# Side-chain choices in a nanobody against an RNA polymerase alpha domain

The target is a bacterial protein containing an RNA polymerase alpha subunit C-terminal domain.

Target sequence: MSNQTTWPKGVSQPAQRALATAGIENLAQLTAISEAELLKLHGMGPKAIRHLREALAEQGLTFAPGITNLPEVD

Starting nanobody: QVQLVESGGGLVQAGGSLRLSCAASGRLLSNSHSGWFRQAPGKEREFVAVVRGIGGITDYAHSVKGRFTISRDNAKNTVYLQMNSLKPEDTAVYYCAVVDFISEDSLRFYWGQGTQVTVSS

This is the structural model for those sequences.
Amino acid sequence: MSNQTTWPKGVSQPAQRALATAGIENLAQLTAISEAELLKLHGMGPKAIRHLREALAEQGLTFAPGITNLPEVD
Amino acid sequence: QVQLVESGGGLVQAGGSLRLSCAASGRLLSNSHSGWFRQAPGKEREFVAVVRGIGGITDYAHSVKGRFTISRDNAKNTVYLQMNSLKPEDTAVYYCAVVDFISEDSLRFYWGQGTQVTVSS
């Protein structure tokens, strides 16, 4: 994906605004952020997360892991 | 209002090593995710490594595992990328990245200016 900010169809306008406000312009940036962290953003819902996860997977990418190789954190 | 200042890039022979630094101001890196992305000419910017906020949990792109090590010095508010066994395909502009958690329901992704790493064969 070049410099285009083309989000999957299931990512609503409020979700796209949340991403833009956060400075997230492309899918690769999501690999540094977990699903749980992104879901907390105002305008971001489970449907948008699902579509973003699918789009990442199409490029061989994933959201940051929530539990893989994690020590316990408080 | 996070400012990121990168250093440590340069030209190195294949098999060599470089250490990149990213000094942050405006936010404590101990409370943020910080890391590195890279972009080779004509390619998309790609994830390299991250050290996650509290706990300091690290993750790496498959292509750099075992060769690159990310670390964070909280006293200096600086994140480092130690790059060993460098290959020509590691040639790219390396960007420091910080995910700052402004509040419970907002975050901001910041980029540094980038530093060039060139690995000659």
């Amino acid at each position: 994906m070049s410099n285009q900010t083309t989000w999957p169809k299931g990512v609503s306008q409020p979700a796209q605004r949340a991403l833009a406000t956060a400075g997230i312009e492309n899918l690769a940036q999501l690999t540094a952020i977990s699903e749980a962290e992104l879901l907390k953003l105002h305008g971001m819902g489970p449907k948008a997360i699902r579509h973003l996860r699918e789009a990442l997977a199409e490029q061989g990418l994933t959201f940051a892991p929530g539990i893989t190789n994690l020590p316990e954190v408080d | 209002q996070v400012q990121l200042v990168e250093s440590g890039g340069g030209l190195v022979q294949a098999g060599g090593s470089l250490r990149l630094s990213c000094a942050a101001s405006g936010r404590l890196l101990s409370n943020s995710h910080s890391g590195w992305f890279r972009q080779a000419p004509g390619k998309e910017r790609e994830f390299v490594a991250v050290v996650r906020g509290i706990g300091g949990i690290t993750d790496y792109a498959h292509s750099v595992k075992g060769r690159f090590t990310i670390s964070r010095d909280n006293a200096k508010n600086t994140v480092y990328l130690q790059m060993n066994s460098l290959k020509p395909e590691d040639t790219a502009v390396y960007y420091c990245a910080v995910v700052d958690f402004i509040s419970e329901d907002s975050l901001r992704f910041y980029w540094g200016q980038g530093t060039q790493v060139t690995v000659s064969s």

Residues are numbered sequentially along each chain, not by an antibody scheme. All structures are models, and their implications for binding are predictions that no experiment has tested.

The site combines helical target residues, including Ala22, Gln29, Ala32 and Glu37, with loop residues such as Ile24, Ile33, Leu41 and Pro65. The nanobody's CDR3 covers a largely nonpolar patch around target Ala22 and Ile33, while CDR1 and CDR2 reach target Glu37. Framework residues Phe37, Phe47 and Trp111 lie along target residues 28 to 32.

Every substitution is in the nanobody. Each variant is built on and compared with the working design, the best sequence so far.

## 1. Ile57Phe and Val99Tyr

This variant scores far below the starting design. Ile57 in CDR2 has no persistent target contact, while Val99 in CDR3 rests against target Ile33. With both enlarged to aromatics, the complex cannot be modelled reliably. Crowding at 99 is one possible cause.

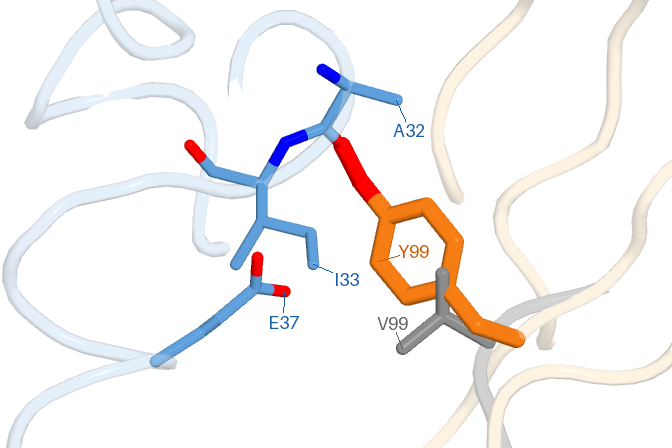
Val99Tyr near target Ala32, Ile33 and Glu37, with the old side chain gray, the new one orange and target residues blue. Only one of the repeated predictions is pictured each time, with dashes for its possible hydrogen bonds; only those that persist from model to model count as bonds in the text.

## 2. Asp59Phe, Val99Tyr and Leu107Phe

The modelled interaction gets much weaker. Phe59 adds target Ala64 to the Pro65 contact that Asp59 makes. Tyr99 keeps target Ile33 and gains packing and a hydrogen bond to the backbone of Ala32. Phe107 touches target Ala22, Ile33 and Leu41, as leucine does. These contacts do not explain the loss, but they show that a longer set of contacts need not mean a better fit.

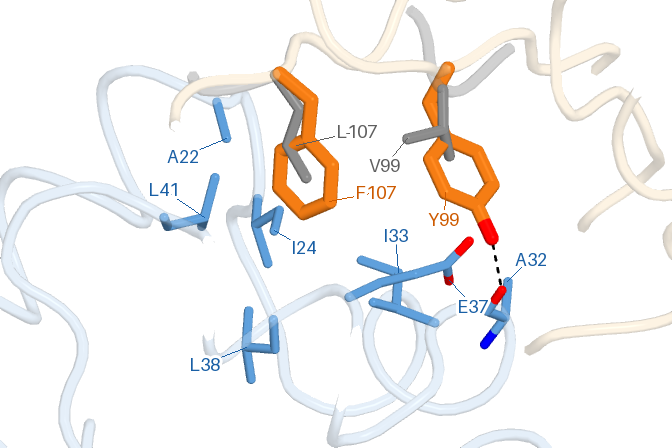
Leu107Phe and Val99Tyr with target Ala22, Ala32, Ile33 and Leu41.

## 3. His33Asn, Glu104Ser and Asp105Thr

These substitutions are expected to enhance affinity, and all enter the working design. In CDR1, Asn33 preserves histidine's hydrogen bond to target Glu37 and adds one to the backbone of target Ala32, which Val99 now touches too. Positions 104 and 105 only graze the target around Lys40, before and after. The compact amide may suit this spot, though removing CDR3's negative charges could also contribute.

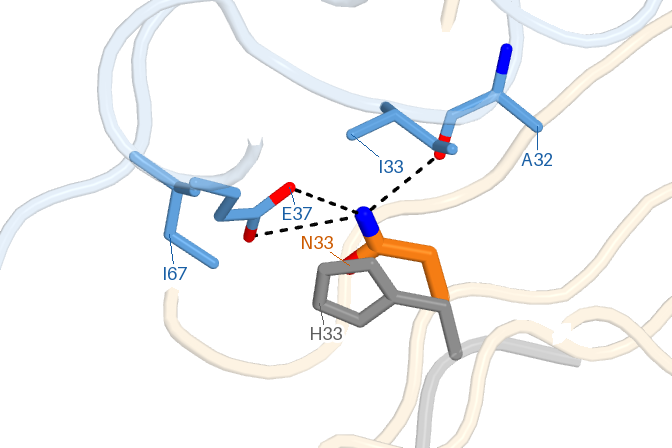
His33Asn beside target Ala32, Ile33 and Glu37.

## 4. Ser106Leu and Leu107Asp

Predicted affinity drops sharply, and no dependable binding arrangement emerges. Ser106 only brushes target Leu41, whereas Leu107 nestles among target Ala22, Ile33 and Leu41. Burying a carboxylate among nonpolar groups is costly, making Asp107 the likelier cause.

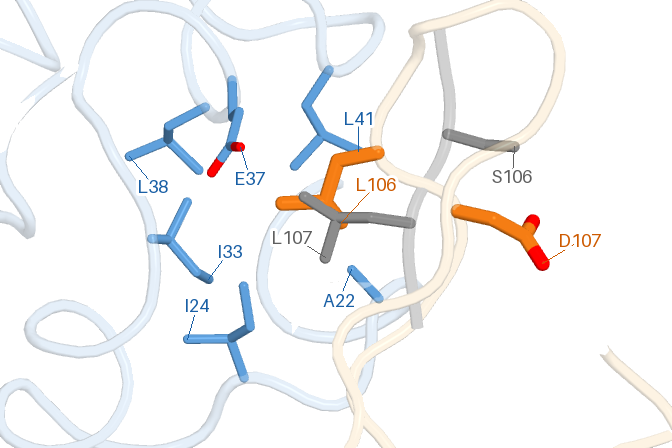
Leu107Asp and Ser106Leu near target Ala22, Ile33 and Leu41.

## 5. Asn31Ser and Ile102Pro

The pair scores above the working design and is carried forward. Neither position holds a lasting target contact before or after, although nanobody Ile57 gains one with target Ile67. Proline restricts backbone motion and may help shape CDR3, but the contacts give no direct explanation.

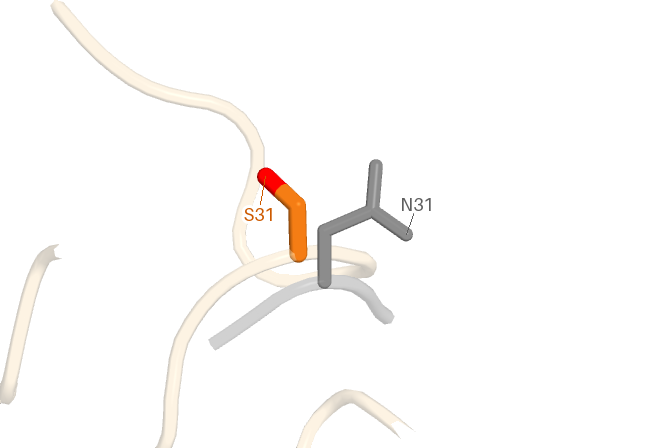
Asn31Ser, with no target residue close enough to be drawn.

## 6. Thr105Glu and Ser106Thr

The modelled interaction is essentially unchanged, so the working design stays. Old and new residues alike skim the target, 105 at Lys40, Leu41 and His42, and 106 at Leu41. This edge of CDR3 seems tolerant, and placing an acid near a lysine brings no evident reward.

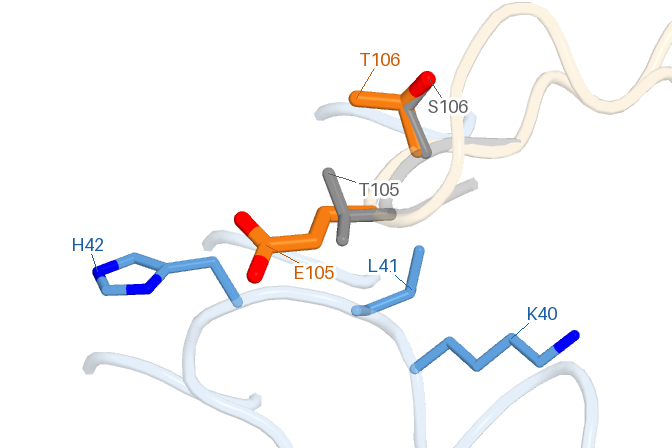
Thr105Glu and Ser106Thr alongside target Lys40, Leu41 and His42.

## 7. Arg52Gly and Phe109His

This combination is expected to reduce affinity greatly, and its placement on the target is uncertain. In the working design, Arg52 forms a salt bridge with target Glu37 and a hydrogen bond to the backbone of Pro65. Phe109 lies against target Ile24 and Gln29 and makes a main-chain hydrogen bond with Ala22. Glycine removes one side chain and histidine makes the other smaller and more polar, so their effects cannot be separated.

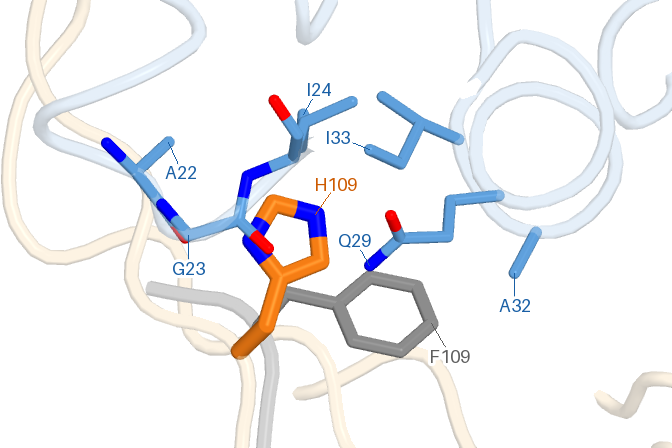
Phe109His overlaid on the working design's pose, near target Ala22, Ile24 and Gln29.

## 8. Leu107Lys and Phe109Ile

The variant scores far below the working design, with no trustworthy model of the complex. Lysine brings charge to Leu107's nonpolar surroundings, and isoleucine lacks the flat ring that Phe109 lays against target Ile24 and Gln29. Either could disrupt the patch.

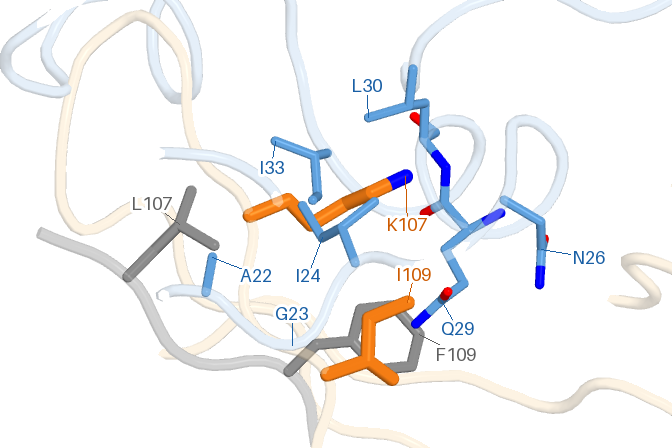
Leu107Lys and Phe109Ile overlaid on the working design's pose, near target Ala22, Ile24, Gln29 and Ile33.

## 9. Leu28Thr, Gly55Thr and Pro102Ile

The modelled interaction weakens substantially. None of the original residues touches the target consistently, and among their replacements only Thr55 grazes it, at Ile67. Elsewhere, Thr105 gains a main-chain hydrogen bond with target His42, while Ile57 loses target Pro65 and Val99 loses target Ala32. Replacing glycine and proline may alter the loops' shapes and shift these contacts.

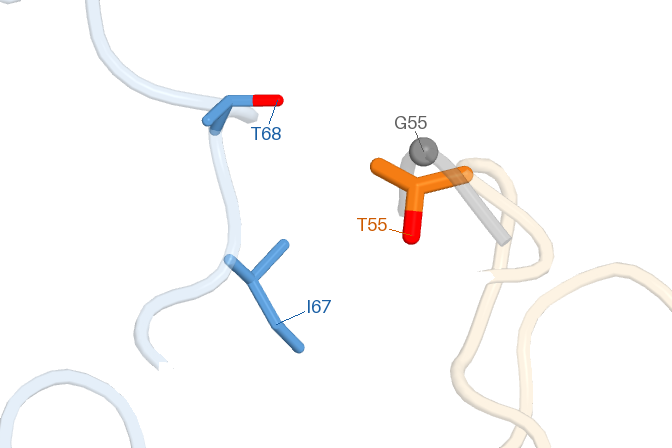
Gly55Thr near target Ile67 and Thr68.

## 10. Leu29Ile, Asp100Met and Phe109Trp

A large fall in affinity is predicted, and the binding geometry is unresolved. Leu29 and Asp100 have no regular target partners. Tryptophan may be too bulky for Phe109's place beside target Ile24 and Gln29, although an indirect effect of the other substitutions remains possible.

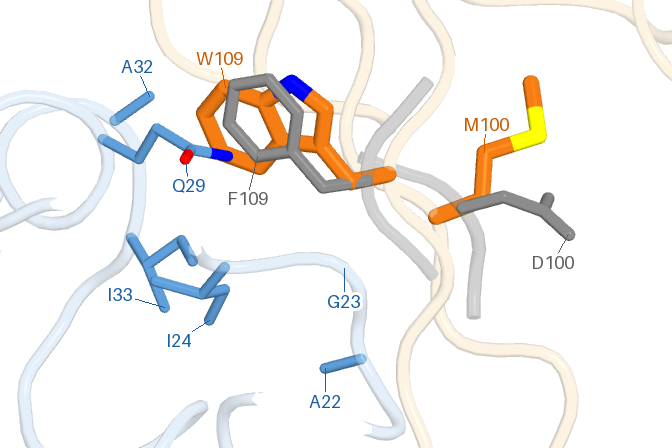
Phe109Trp and Asp100Met with target Ala22, Ile24 and Gln29.

## 11. Phe101Tyr, Leu107Ile and Arg108Pro

This set scores well below the working design and yields no convincing docked structure. Beforehand, Phe101 leans on target Glu37, and both Leu107 and Arg108 touch target Ala22. Isoleucine branches closer to the backbone than leucine, and proline constrains the chain just before Phe109's main-chain hydrogen bond. Either might distort CDR3, and the added hydroxyl at 101 cannot be excluded.

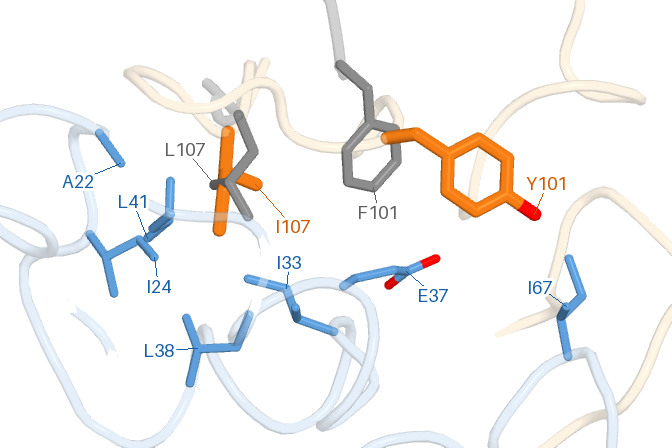
Leu107Ile and Phe101Tyr near target Ala22, Ile33, Glu37 and Leu41.

## 12. Gly55Thr, Pro102Ile and Arg108Lys

The modelled interaction becomes far weaker. Lys108 keeps arginine's contact with target Ala22 and adds a hydrogen bond to the backbone of Thr21, while 55 and 102 remain without stable contacts. Thr105 again bonds to target His42, and Asp59 loses target Pro65. Gly55Thr and Pro102Ile also occur in variant 9, suggesting that at least one is unfavorable.

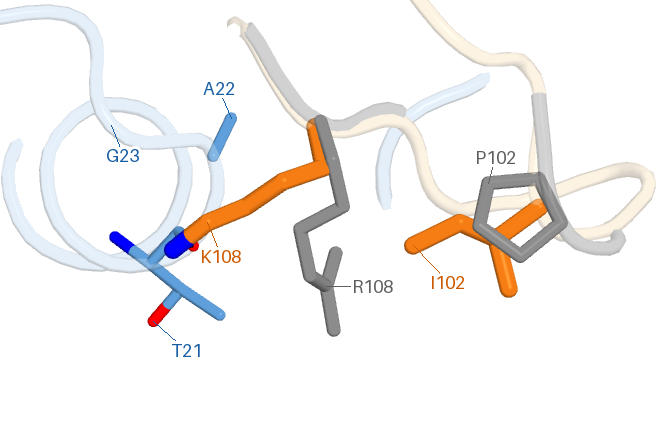
Arg108Lys and Pro102Ile with target Thr21, Ala22 and Gly23.

## 13. Ile54Val, Phe101Tyr and Arg108Gln

These changes are expected to reduce affinity considerably. Val54 loses isoleucine's faint contact with target Ile67. Tyr101 and Gln108 keep their predecessors' packing and add hydrogen bonds, to target Glu37 and the backbone of target Ala22 respectively. The contacts leave the decline unexplained, though new hydrogen bonds do not always repay the cost of stripping water from polar groups.

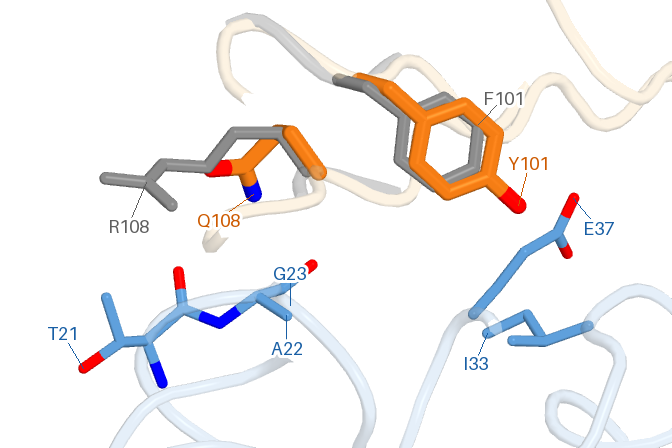
Arg108Gln and Phe101Tyr near target Ala22, Ile33 and Glu37.

## 14. Asn33Arg, Arg108Gly and Phe109Tyr

The result scores far below the working design, and its orientation on the target is unclear. Arginine could in principle pair with target Glu37, but may be too long for the space where Asn33 also reaches target Ala32. Gly108 removes a side chain that touches target Ala22, and Tyr109 adds a hydroxyl to the ring beside target Ile24. No single cause stands out.

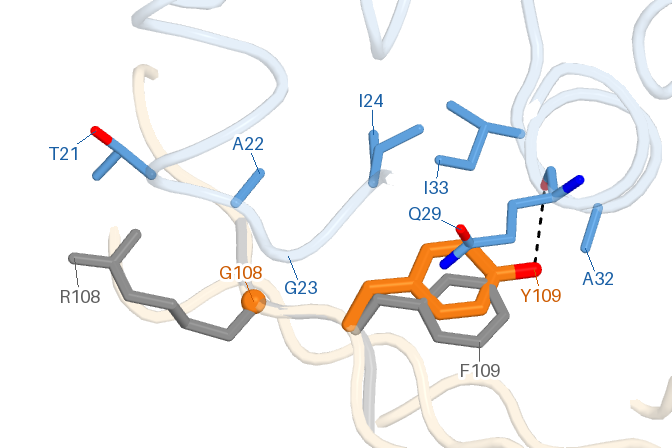
Phe109Tyr and Arg108Gly near target Ala22, Ile24 and Gln29.

## 15. Leu107Val and Phe109Val

Predicted binding weakens greatly, with no reliable structure for the complex. Both positions stay hydrophobic, but valine probably cannot fill the space that leucine and phenylalanine occupy against target Ala22, Ile24, Ile33 and Leu41. Size and shape appear to matter along with polarity.

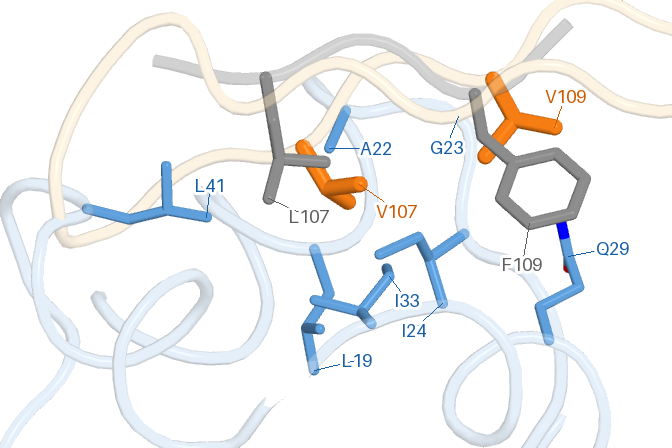
Leu107Val and Phe109Val overlaid on the working design's pose, near target Ala22, Ile24, Ile33 and Leu41.

## 16. Leu29Ile and Arg52Thr

The modelled interaction gets stronger, and both substitutions are kept. Position 29 still makes no sustained target contact. Thr52 gives up arginine's salt bridge to target Glu37 and its hydrogen bond to Pro65, and instead rests against that proline, while Ile57 loses target Ile67. A short side chain may be cheaper to immobilize, though the gain belongs to the pair. The salt bridge appears dispensable, which points toward Phe109His, or glycine itself, as the problem in variant 7.

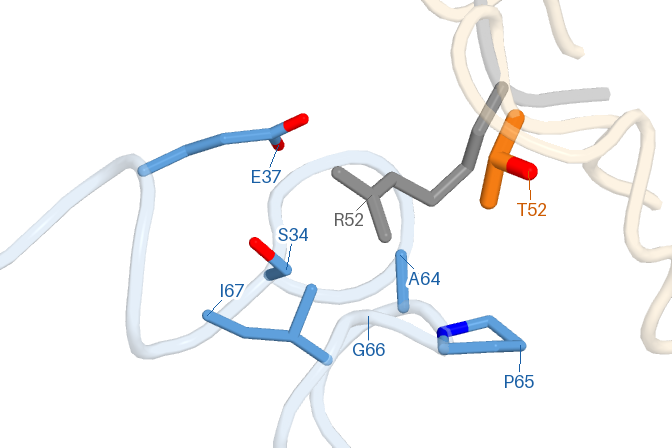
Arg52Thr near target Glu37, Ala64 and Pro65.

## What the predictions favor at this site

Variant 16 is the best design overall. It scores far above the start, with a confidently modelled interface, and carries Leu29Ile, Asn31Ser, His33Asn, Arg52Thr, Ile102Pro, Glu104Ser and Asp105Thr.

Final nanobody: QVQLVESGGGLVQAGGSLRLSCAASGRLISSSNSGWFRQAPGKEREFVAVVTGIGGITDYAHSVKGRFTISRDNAKNTVYLQMNSLKPEDTAVYYCAVVDFPSSTSLRFYWGQGTQVTVSS

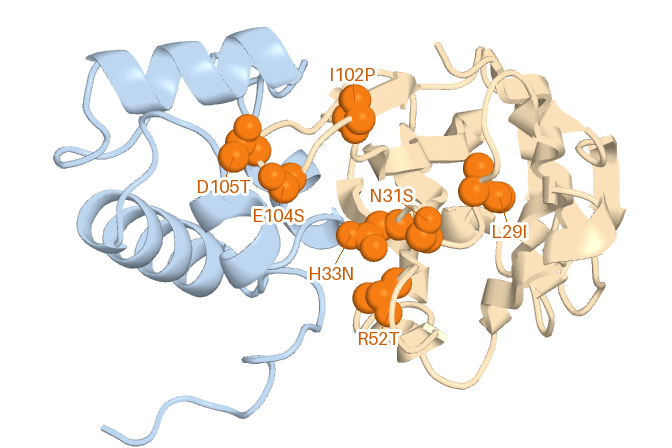
The final complex, with the target pale blue, the nanobody pale orange and side chains that differ from the start as orange spheres.

The predictions favor a closely fitted hydrophobic CDR3: leucine at 107 against target Ala22, Ile33 and Leu41, phenylalanine at 109 against target Ile24 and Gln29, and a small valine at 99 against target Ala32 and Ile33. Framework Phe37, Phe47 and Trp111, never varied here, extend this surface.

Around target Glu37, the models favor a compact hydrogen-bonding asparagine at nanobody position 33 and phenylalanine at 101, with no need for a salt bridge. Thr52, Ile57 and Asp59 meet target Pro65. Gly55 and Pro102 seem worth keeping, perhaps for loop shape, while 105 and 106 allow some variation.

The changes to avoid are charge at 107, extra bulk at 99, and smaller, larger or more polar residues at 109. Every variant that replaces Val99, Phe101, Leu107, Arg108 or Phe109 scores far lower, though each has several substitutions, so these preferences remain inferences.